The target is thioredoxin-dependent peroxiredoxin: MTLVEGQKAPDFSLVNDKGEQVQLADFRGKYVILYFYPKDMTPGCTTEACDFRDKHDDFSQLNAVVLGVSPDDAQKHTKFIDKHGLPFSLLVDEDHAVAEAYGVWVLKKMYGREYMGIERSTFLIDTEGKLVKVWRKVRVKNHIEEVYAFLAKQEEQ

The starting nanobody, numbered sequentially along its chain: QVQLVESGGGLVQAGGSLRLSCAASRRISSNYDIAWFRQAPGKEREFVAKITLRRGVPTYGDSVKGRFTISRDNAEYLVYLQMDSLKPEDTAVYYCAAGDFQKPLNRPQFYEYWGQGTQVTVSS

Structure prediction before any mutation:
Amino acid sequence: MTLVEGQKAPDFSLVNDKGEQVQLADFRGKYVILYFYPKDMTPGCTTEACDFRDKHDDFSQLNAVVLGVSPDDAQKHTKFIDKHGLPFSLLVDEDHAVAEAYGVWVLKKMYGREYMGIERSTFLIDTEGKLVKVWRKVRVKNHIEEVYAFLAKQEEQ
Amino acid sequence: QVQLVESGGGLVQAGGSLRLSCAASRRISSNYDIAWFRQAPGKEREFVAKITLRRGVPTYGDSVKGRFTISRDNAEYLVYLQMDSLKPEDTAVYYCAAGDFQKPLNRPQFYEYWGQGTQVTVSS
Repeated sequence: MTLVEGQKAPDFSLVNDKGEQVQLADFRGKYVILYFYPKDMTPGCTTEACDFRDKHDDFSQLNAVVLGVSPDDAQKHTKFIDKHGLPFSLLVDEDHAVAEAYGVWVLKKMYGREYMGIERSTFLIDTEGKLVKVWRKVRVKNHIEEVYAFLAKQEEQ
Repeated sequence: QVQLVESGGGLVQAGGSLRLSCAASRRISSNYDIAWFRQAPGKEREFVAKITLRRGVPTYGDSVKGRFTISRDNAEYLVYLQMDSLKPEDTAVYYCAAGDFQKPLNRPQFYEYWGQGTQVTVSS
């Protein structure tokens, strides 16, 4: 299933790093930058999270919140947040059901082996819950700058 | 210590208007949103409206959309709820609340500061 811009973002209800239940609809009135990543504490995922952290205040000034999603449990998320000073919530998708709804639980191939995993991705969701930009197969370098630039252009209009 | 104080509640006939005010005891960080919730007897608190302090972006609950307007003044210490076309179903205690922008603020448990509430009664 491939989500495209203009569609309603799939709803979810997930537990965050603090054990609180969070729904996408709870953020109406704000942009949501919902990003999916494979695993806490790995080098690429750490760089991505820290890049979002470093732009956190800039996103807040554009009326946007950042939410990260991975299969890691709340305890792993808490350790990841504490270690790197992450100022945003990480959501627990242990059974990958939300990743499946967003079409980012995909077949991967590494060294000839196939396995299911998270496709690094970012979904920009507007104040009414509609997808306005989808980034798939994300390469971390310059990604957060690209997300910021896109959102800043949206706010100018 | 931020204290929120509501004012402007009262008794009004259906079809009438009221304007509620929420005053903060000191300047609140622009990282906060200000919201109105209401609670009728025997019901849970219901989200009414919120406004971001940084950008002034309003959000409304479905039951009040088109009839209520949330706004802030130039001082950024005052938030208003203009309630027009009032119905008996709008009768409730109205609460002002402030919560961190990053939290899921359509739900009351995520608000850090609350006022004591002001009664609005709409007679038929």

Nothing here is measured in a lab; every structure and outcome is a computed prediction.

## Round 1

What does F101L/L105F, exchanging an aromatic and an aliphatic side chain in the binder's CDR3, do? The starting design has no reliable placement on the target, so neither residue has known partners. Predicted binding is reduced, and no placement emerges to explain why.

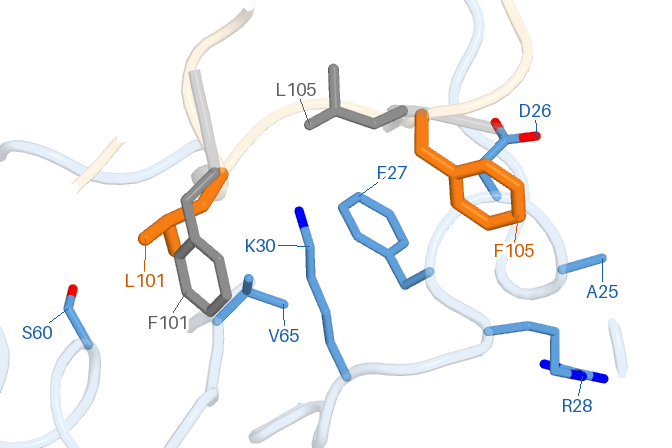
F101L/L105F near target D26, F27 and K30, with old side chains gray, new ones orange and target residues blue. The close-ups each come from a single predicted structure, whose polar contacts are dashed; only those that persist from model to model count as bonds in the text.

## Round 2

How does T52R/F101M fare, adding charge to CDR2 and a flexible side chain to CDR3? The pair is computed to be unfavorable. Contacts are uncertain before and after, leaving the cause unknown.

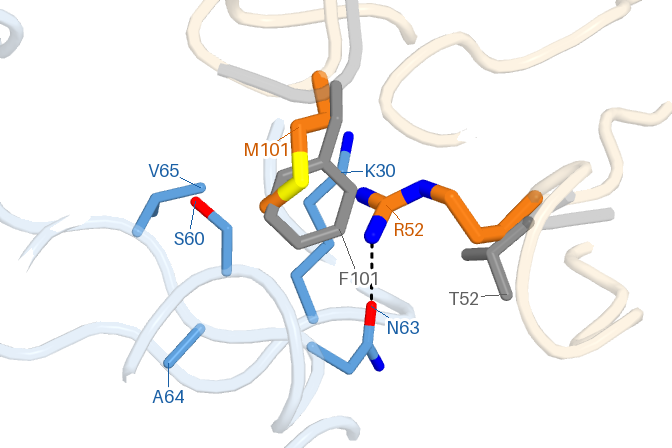
T52R/F101M near target K30, S60 and N63.

## Round 3

What if F101T/P104K makes CDR3 more polar and removes a rigid proline? This variant is less likely to bind, by the model, and again has no dependable pose to interpret.

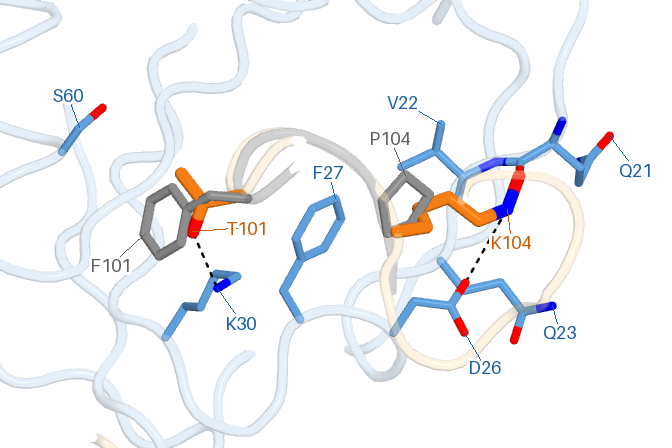
F101T/P104K near target D26, F27 and K30.

## Round 4

Does extra hydrophobicity from V57I/Q102L, in CDR2 and CDR3, matter? It is predicted to diminish binding. The binder's position stays unresolved, so no contact accounts for the drop.

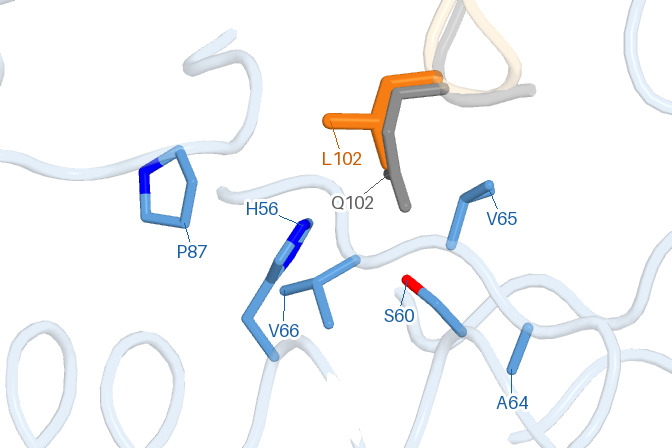
Q102L near target H56, S60 and V65.

## Round 5

What comes of P104F/N106Y, which adds two aromatic rings to CDR3? Predicted binding is reduced, still with no trustworthy interface. The starting design remains the current lead.

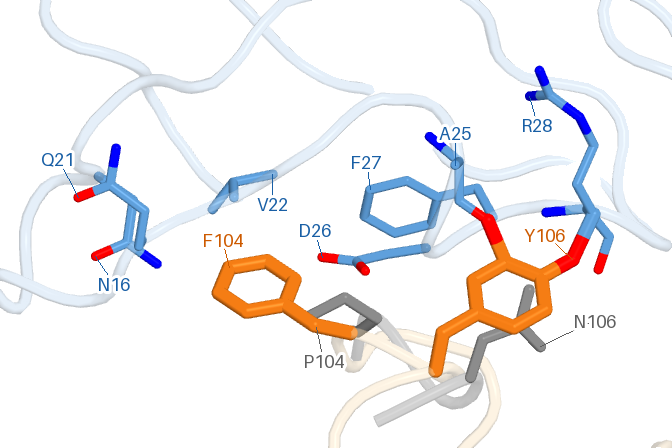
P104F/N106Y near target D26, F27 and R28.

## Round 6

What about N106L alone, replacing a polar CDR3 residue of unknown contacts with a similarly sized hydrophobic one? It is predicted to boost binding greatly and becomes the current lead.

A well-defined pose appears, with L106 resting against target D26 and R28 and forming a backbone-to-backbone hydrogen bond with D26. Asparagine could make that bond too, so the gain probably comes from leucine covering the nonpolar parts of these charged residues and steadying the loop.

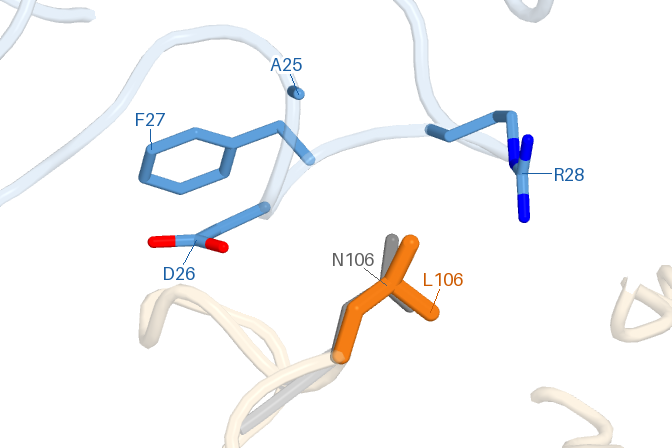
N106L near target D26 and R28.

## Round 7

The binder's K50, in CDR2, sits near the like charge of target K30. What does neutralizing it with K50Q do? Predicted binding is essentially unchanged, and the edit is not kept. Q50 only grazes K30, and binder L105 loses its backbone hydrogen bond to target D26, which may offset any relief from repulsion.

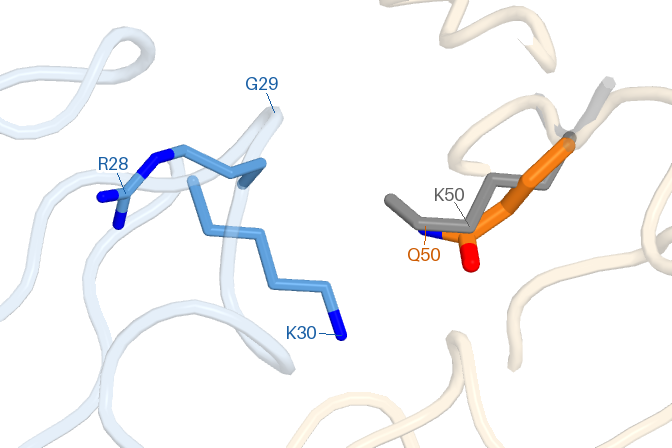
K50Q near target R28, G29 and K30.

## Round 8

In CDR2, R54 lies against target S60 and Q61, while R55 hydrogen-bonds to the Q61 backbone and forms a salt bridge with E155. How does R54H/R55Q compare? It is computed to be strongly unfavorable, and the pose becomes uncertain. Shorter, largely neutral side chains probably cannot replace arginine's reach and charge, though either edit could be responsible.

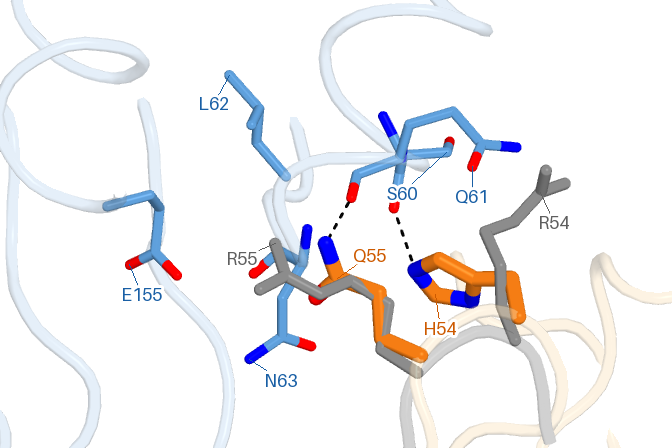
R54H/R55Q near target S60, Q61 and E155.

## Round 9

R107, in CDR3, leans on target D26 and makes a salt bridge with it. What happens with R107Y? Predicted binding is sharply reduced, with no reliable placement left. The salt bridge is no longer possible, and a stiff ring may fit poorly beside D26.

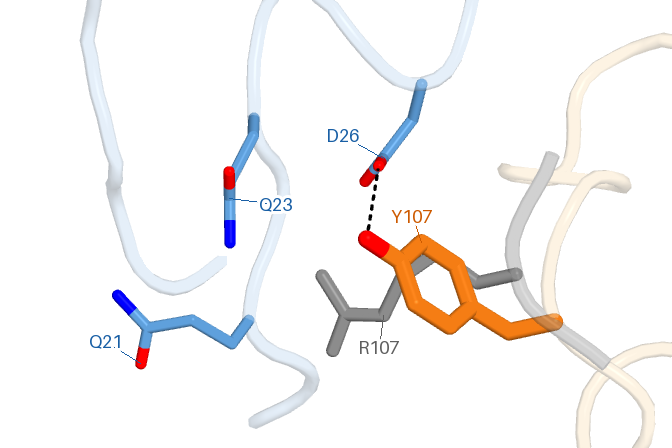
R107Y near target Q21, Q23 and D26.

## Round 10

The binder's F101 nestles among target K30, S60, N63, A64 and V65, its backbone hydrogen-bonding to K30, while P104 sits on D26 and F27. What is the effect of F101R/P104V? The variant is far less likely to bind, by the model, and has no settled pose. Arginine would bring positive charge beside K30, and valine would loosen the loop; either could explain the loss.

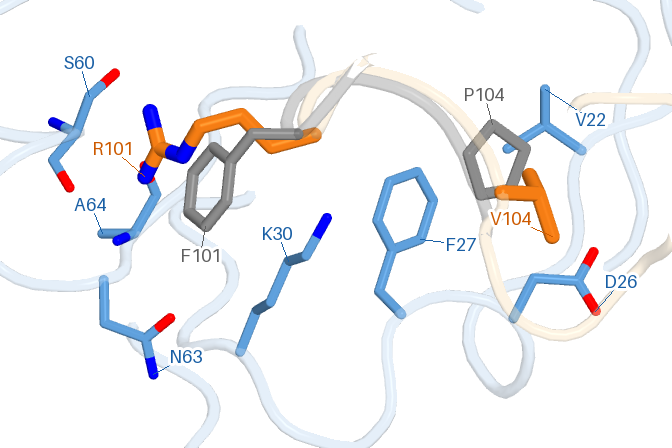
F101R/P104V laid onto the earlier design's pose, near target F27, K30 and N63.

## Round 11

What if P104A/L106V trims the binder side chains covering target D26, F27 and R28? This is predicted to diminish binding greatly, and the interface loses definition. Smaller residues probably cover that stretch less well, though the two effects cannot be separated.

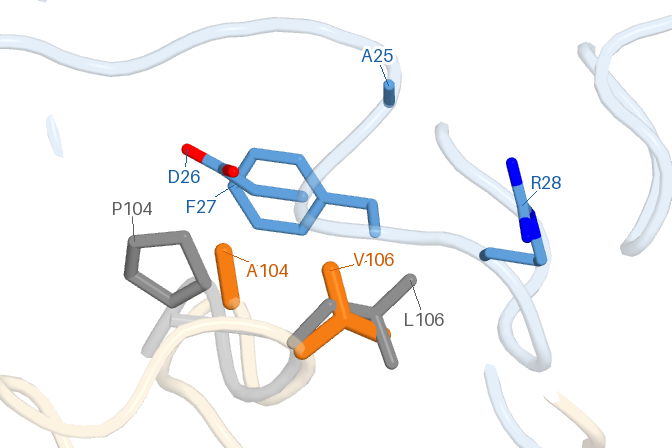
P104A/L106V near target D26, F27 and R28.

## Round 12

How does R107H, with a smaller polar ring, serve in place of the arginine paired with target D26? It is computed to be highly unfavorable, leaving no dependable pose. Histidine is mostly uncharged and, like tyrosine, rigid, so charge or shape could be at fault.

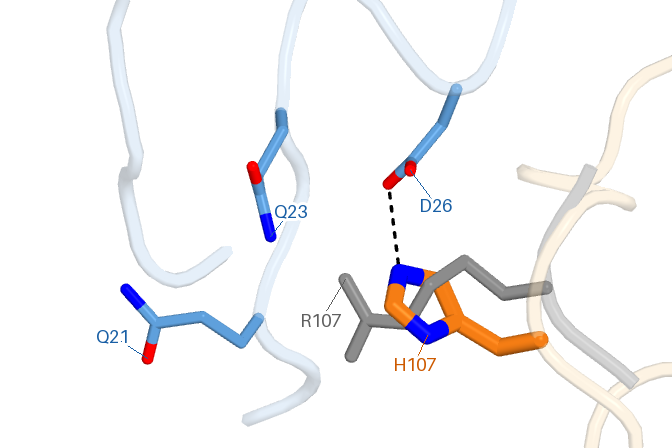
R107H near target Q21, Q23 and D26.

## Round 13

In CDR3, Q102 hydrogen-bonds to target H56 and S60 and touches V65, while K103 lies near the like-charged K18. What follows from Q102N/K103Y? Predicted binding is greatly reduced, and the binder's placement is unresolved. Asparagine may be too short for those hydrogen bonds, or tyrosine too bulky next door.

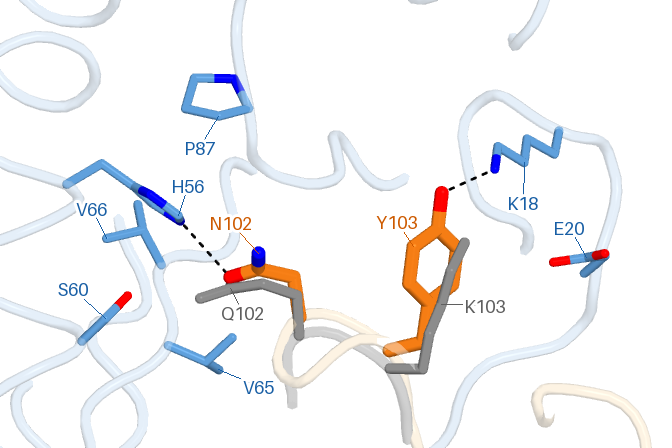
Q102N/K103Y near target K18, H56 and S60.

## Round 14

With binder L106 against target D26 and R28, and F110 against E20, what does L106W/F110L do? The model makes this variant much less likely to bind and cannot place it reliably. Tryptophan may crowd the backbone pairing with D26, while leucine may offer E20 less surface.

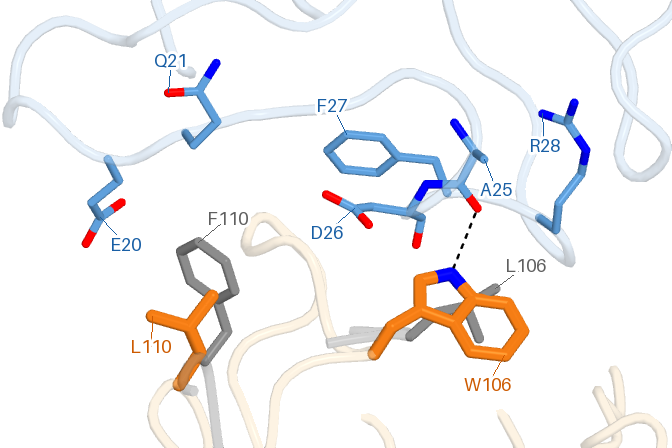
L106W/F110L near target E20, D26 and R28.

## Round 15

The binder's V57 brushes target G29 and N63, and Q102 bonds to H56 and S60. How does V57T/Q102V fare? It is computed to be unfavorable, although a pose survives. T57 grazes N63, V102 only skims F27, H56, V65 and P87, and binder L105 loses its backbone bond to D26. Valine's side chain cannot make glutamine's hydrogen bonds, which is the likely cost.

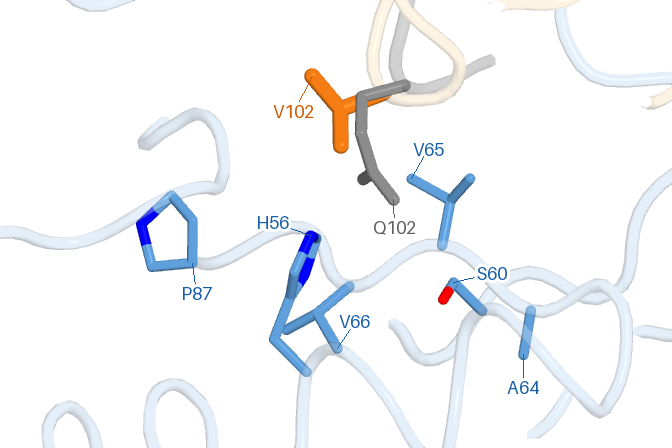
Q102V near target H56, S60 and V65.

## Round 16

D33, in CDR1, forms a salt bridge with target K30, and L106 lies against D26 and R28. What if D33R/L106R puts arginine at both? The pair is predicted to diminish binding sharply, and no clear pose remains. Repulsion is plausible, since the new charges would neighbor target K30 and R28.

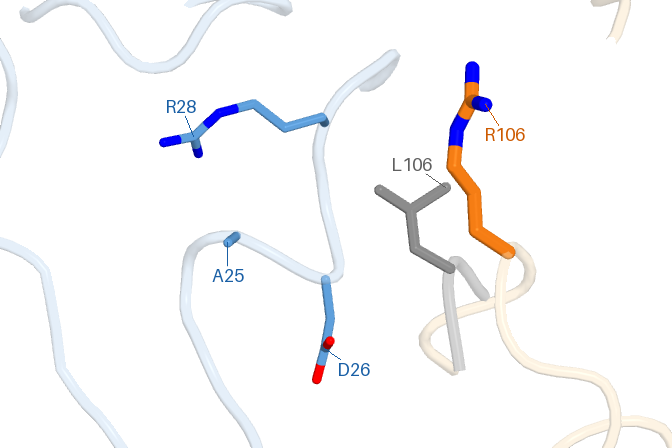
L106R near target A25, D26 and R28.

## Round 17

The binder's T52 lightly touches target N63, and R107 has its salt bridge with D26. What does T52S/R107N bring? Predicted binding is greatly improved, making this the current lead.

S52 has no consistent target contact, and N107 rests on D26 without a salt bridge, so that charge pair is dispensable here. Compact asparagine may fit where the rings did not, or serine may give CDR2 room. The contacts do not explain the gain, and neither edit is tested alone.

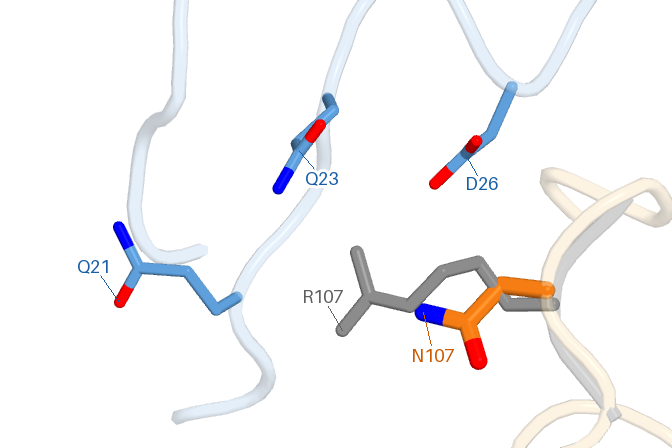
R107N near target Q21, Q23 and D26.

## Round 18

In the current lead, D33 in CDR1 and D100 in CDR3 each only graze target K30. What does D33E/D100S change? It is computed to be favorable, and both edits are kept. E33 forms a salt bridge with K30, while S100 stays in light contact. Glutamate's longer reach probably helps, though D100S may contribute.

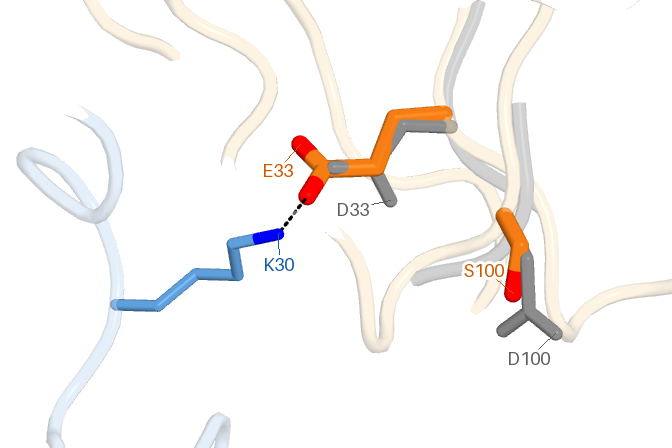
D33E/D100S near target K30.

## What the target wants

The best design overall carries D33E/T52S/D100S/N106L/R107N and is far more likely to bind than the start, by the model: QVQLVESGGGLVQAGGSLRLSCAASRRISSNYEIAWFRQAPGKEREFVAKISLRRGVPTYGDSVKGRFTISRDNAEYLVYLQMDSLKPEDTAVYYCAAGSFQKPLLNPQFYEYWGQGTQVTVSS

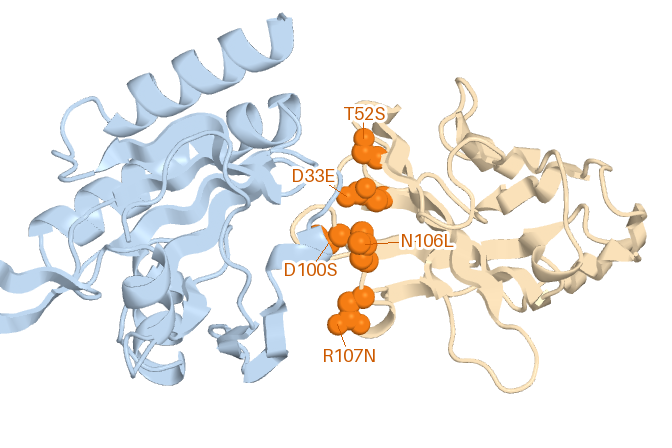
The final complex, with the target pale blue, the binder pale orange and the changed side chains as orange spheres.

The predictions favor a CDR3 laid along target D26 to K30. Binder L105 and L106 pair their backbones with D26, and leucine at 106, the only edit to help on its own, covers D26 and R28. Around it, they favor a rigid P104 against D26 and F27, a compact N107, an aromatic F101 between K30 and V65, and a long polar Q102 reaching H56 and S60.

Charged partners complete the modelled interface: binder E33 pairs with target K30, K103 with E20, and R55 with E155, while R54 lies along S60 and Q61.

The predictions argue against rings at binder position 107 and, less certainly because those edits come in pairs, against added positive charge near target K30 and R28, shorter side chains at binder 54, 55 and 102, and replacing F101, P104 or L106.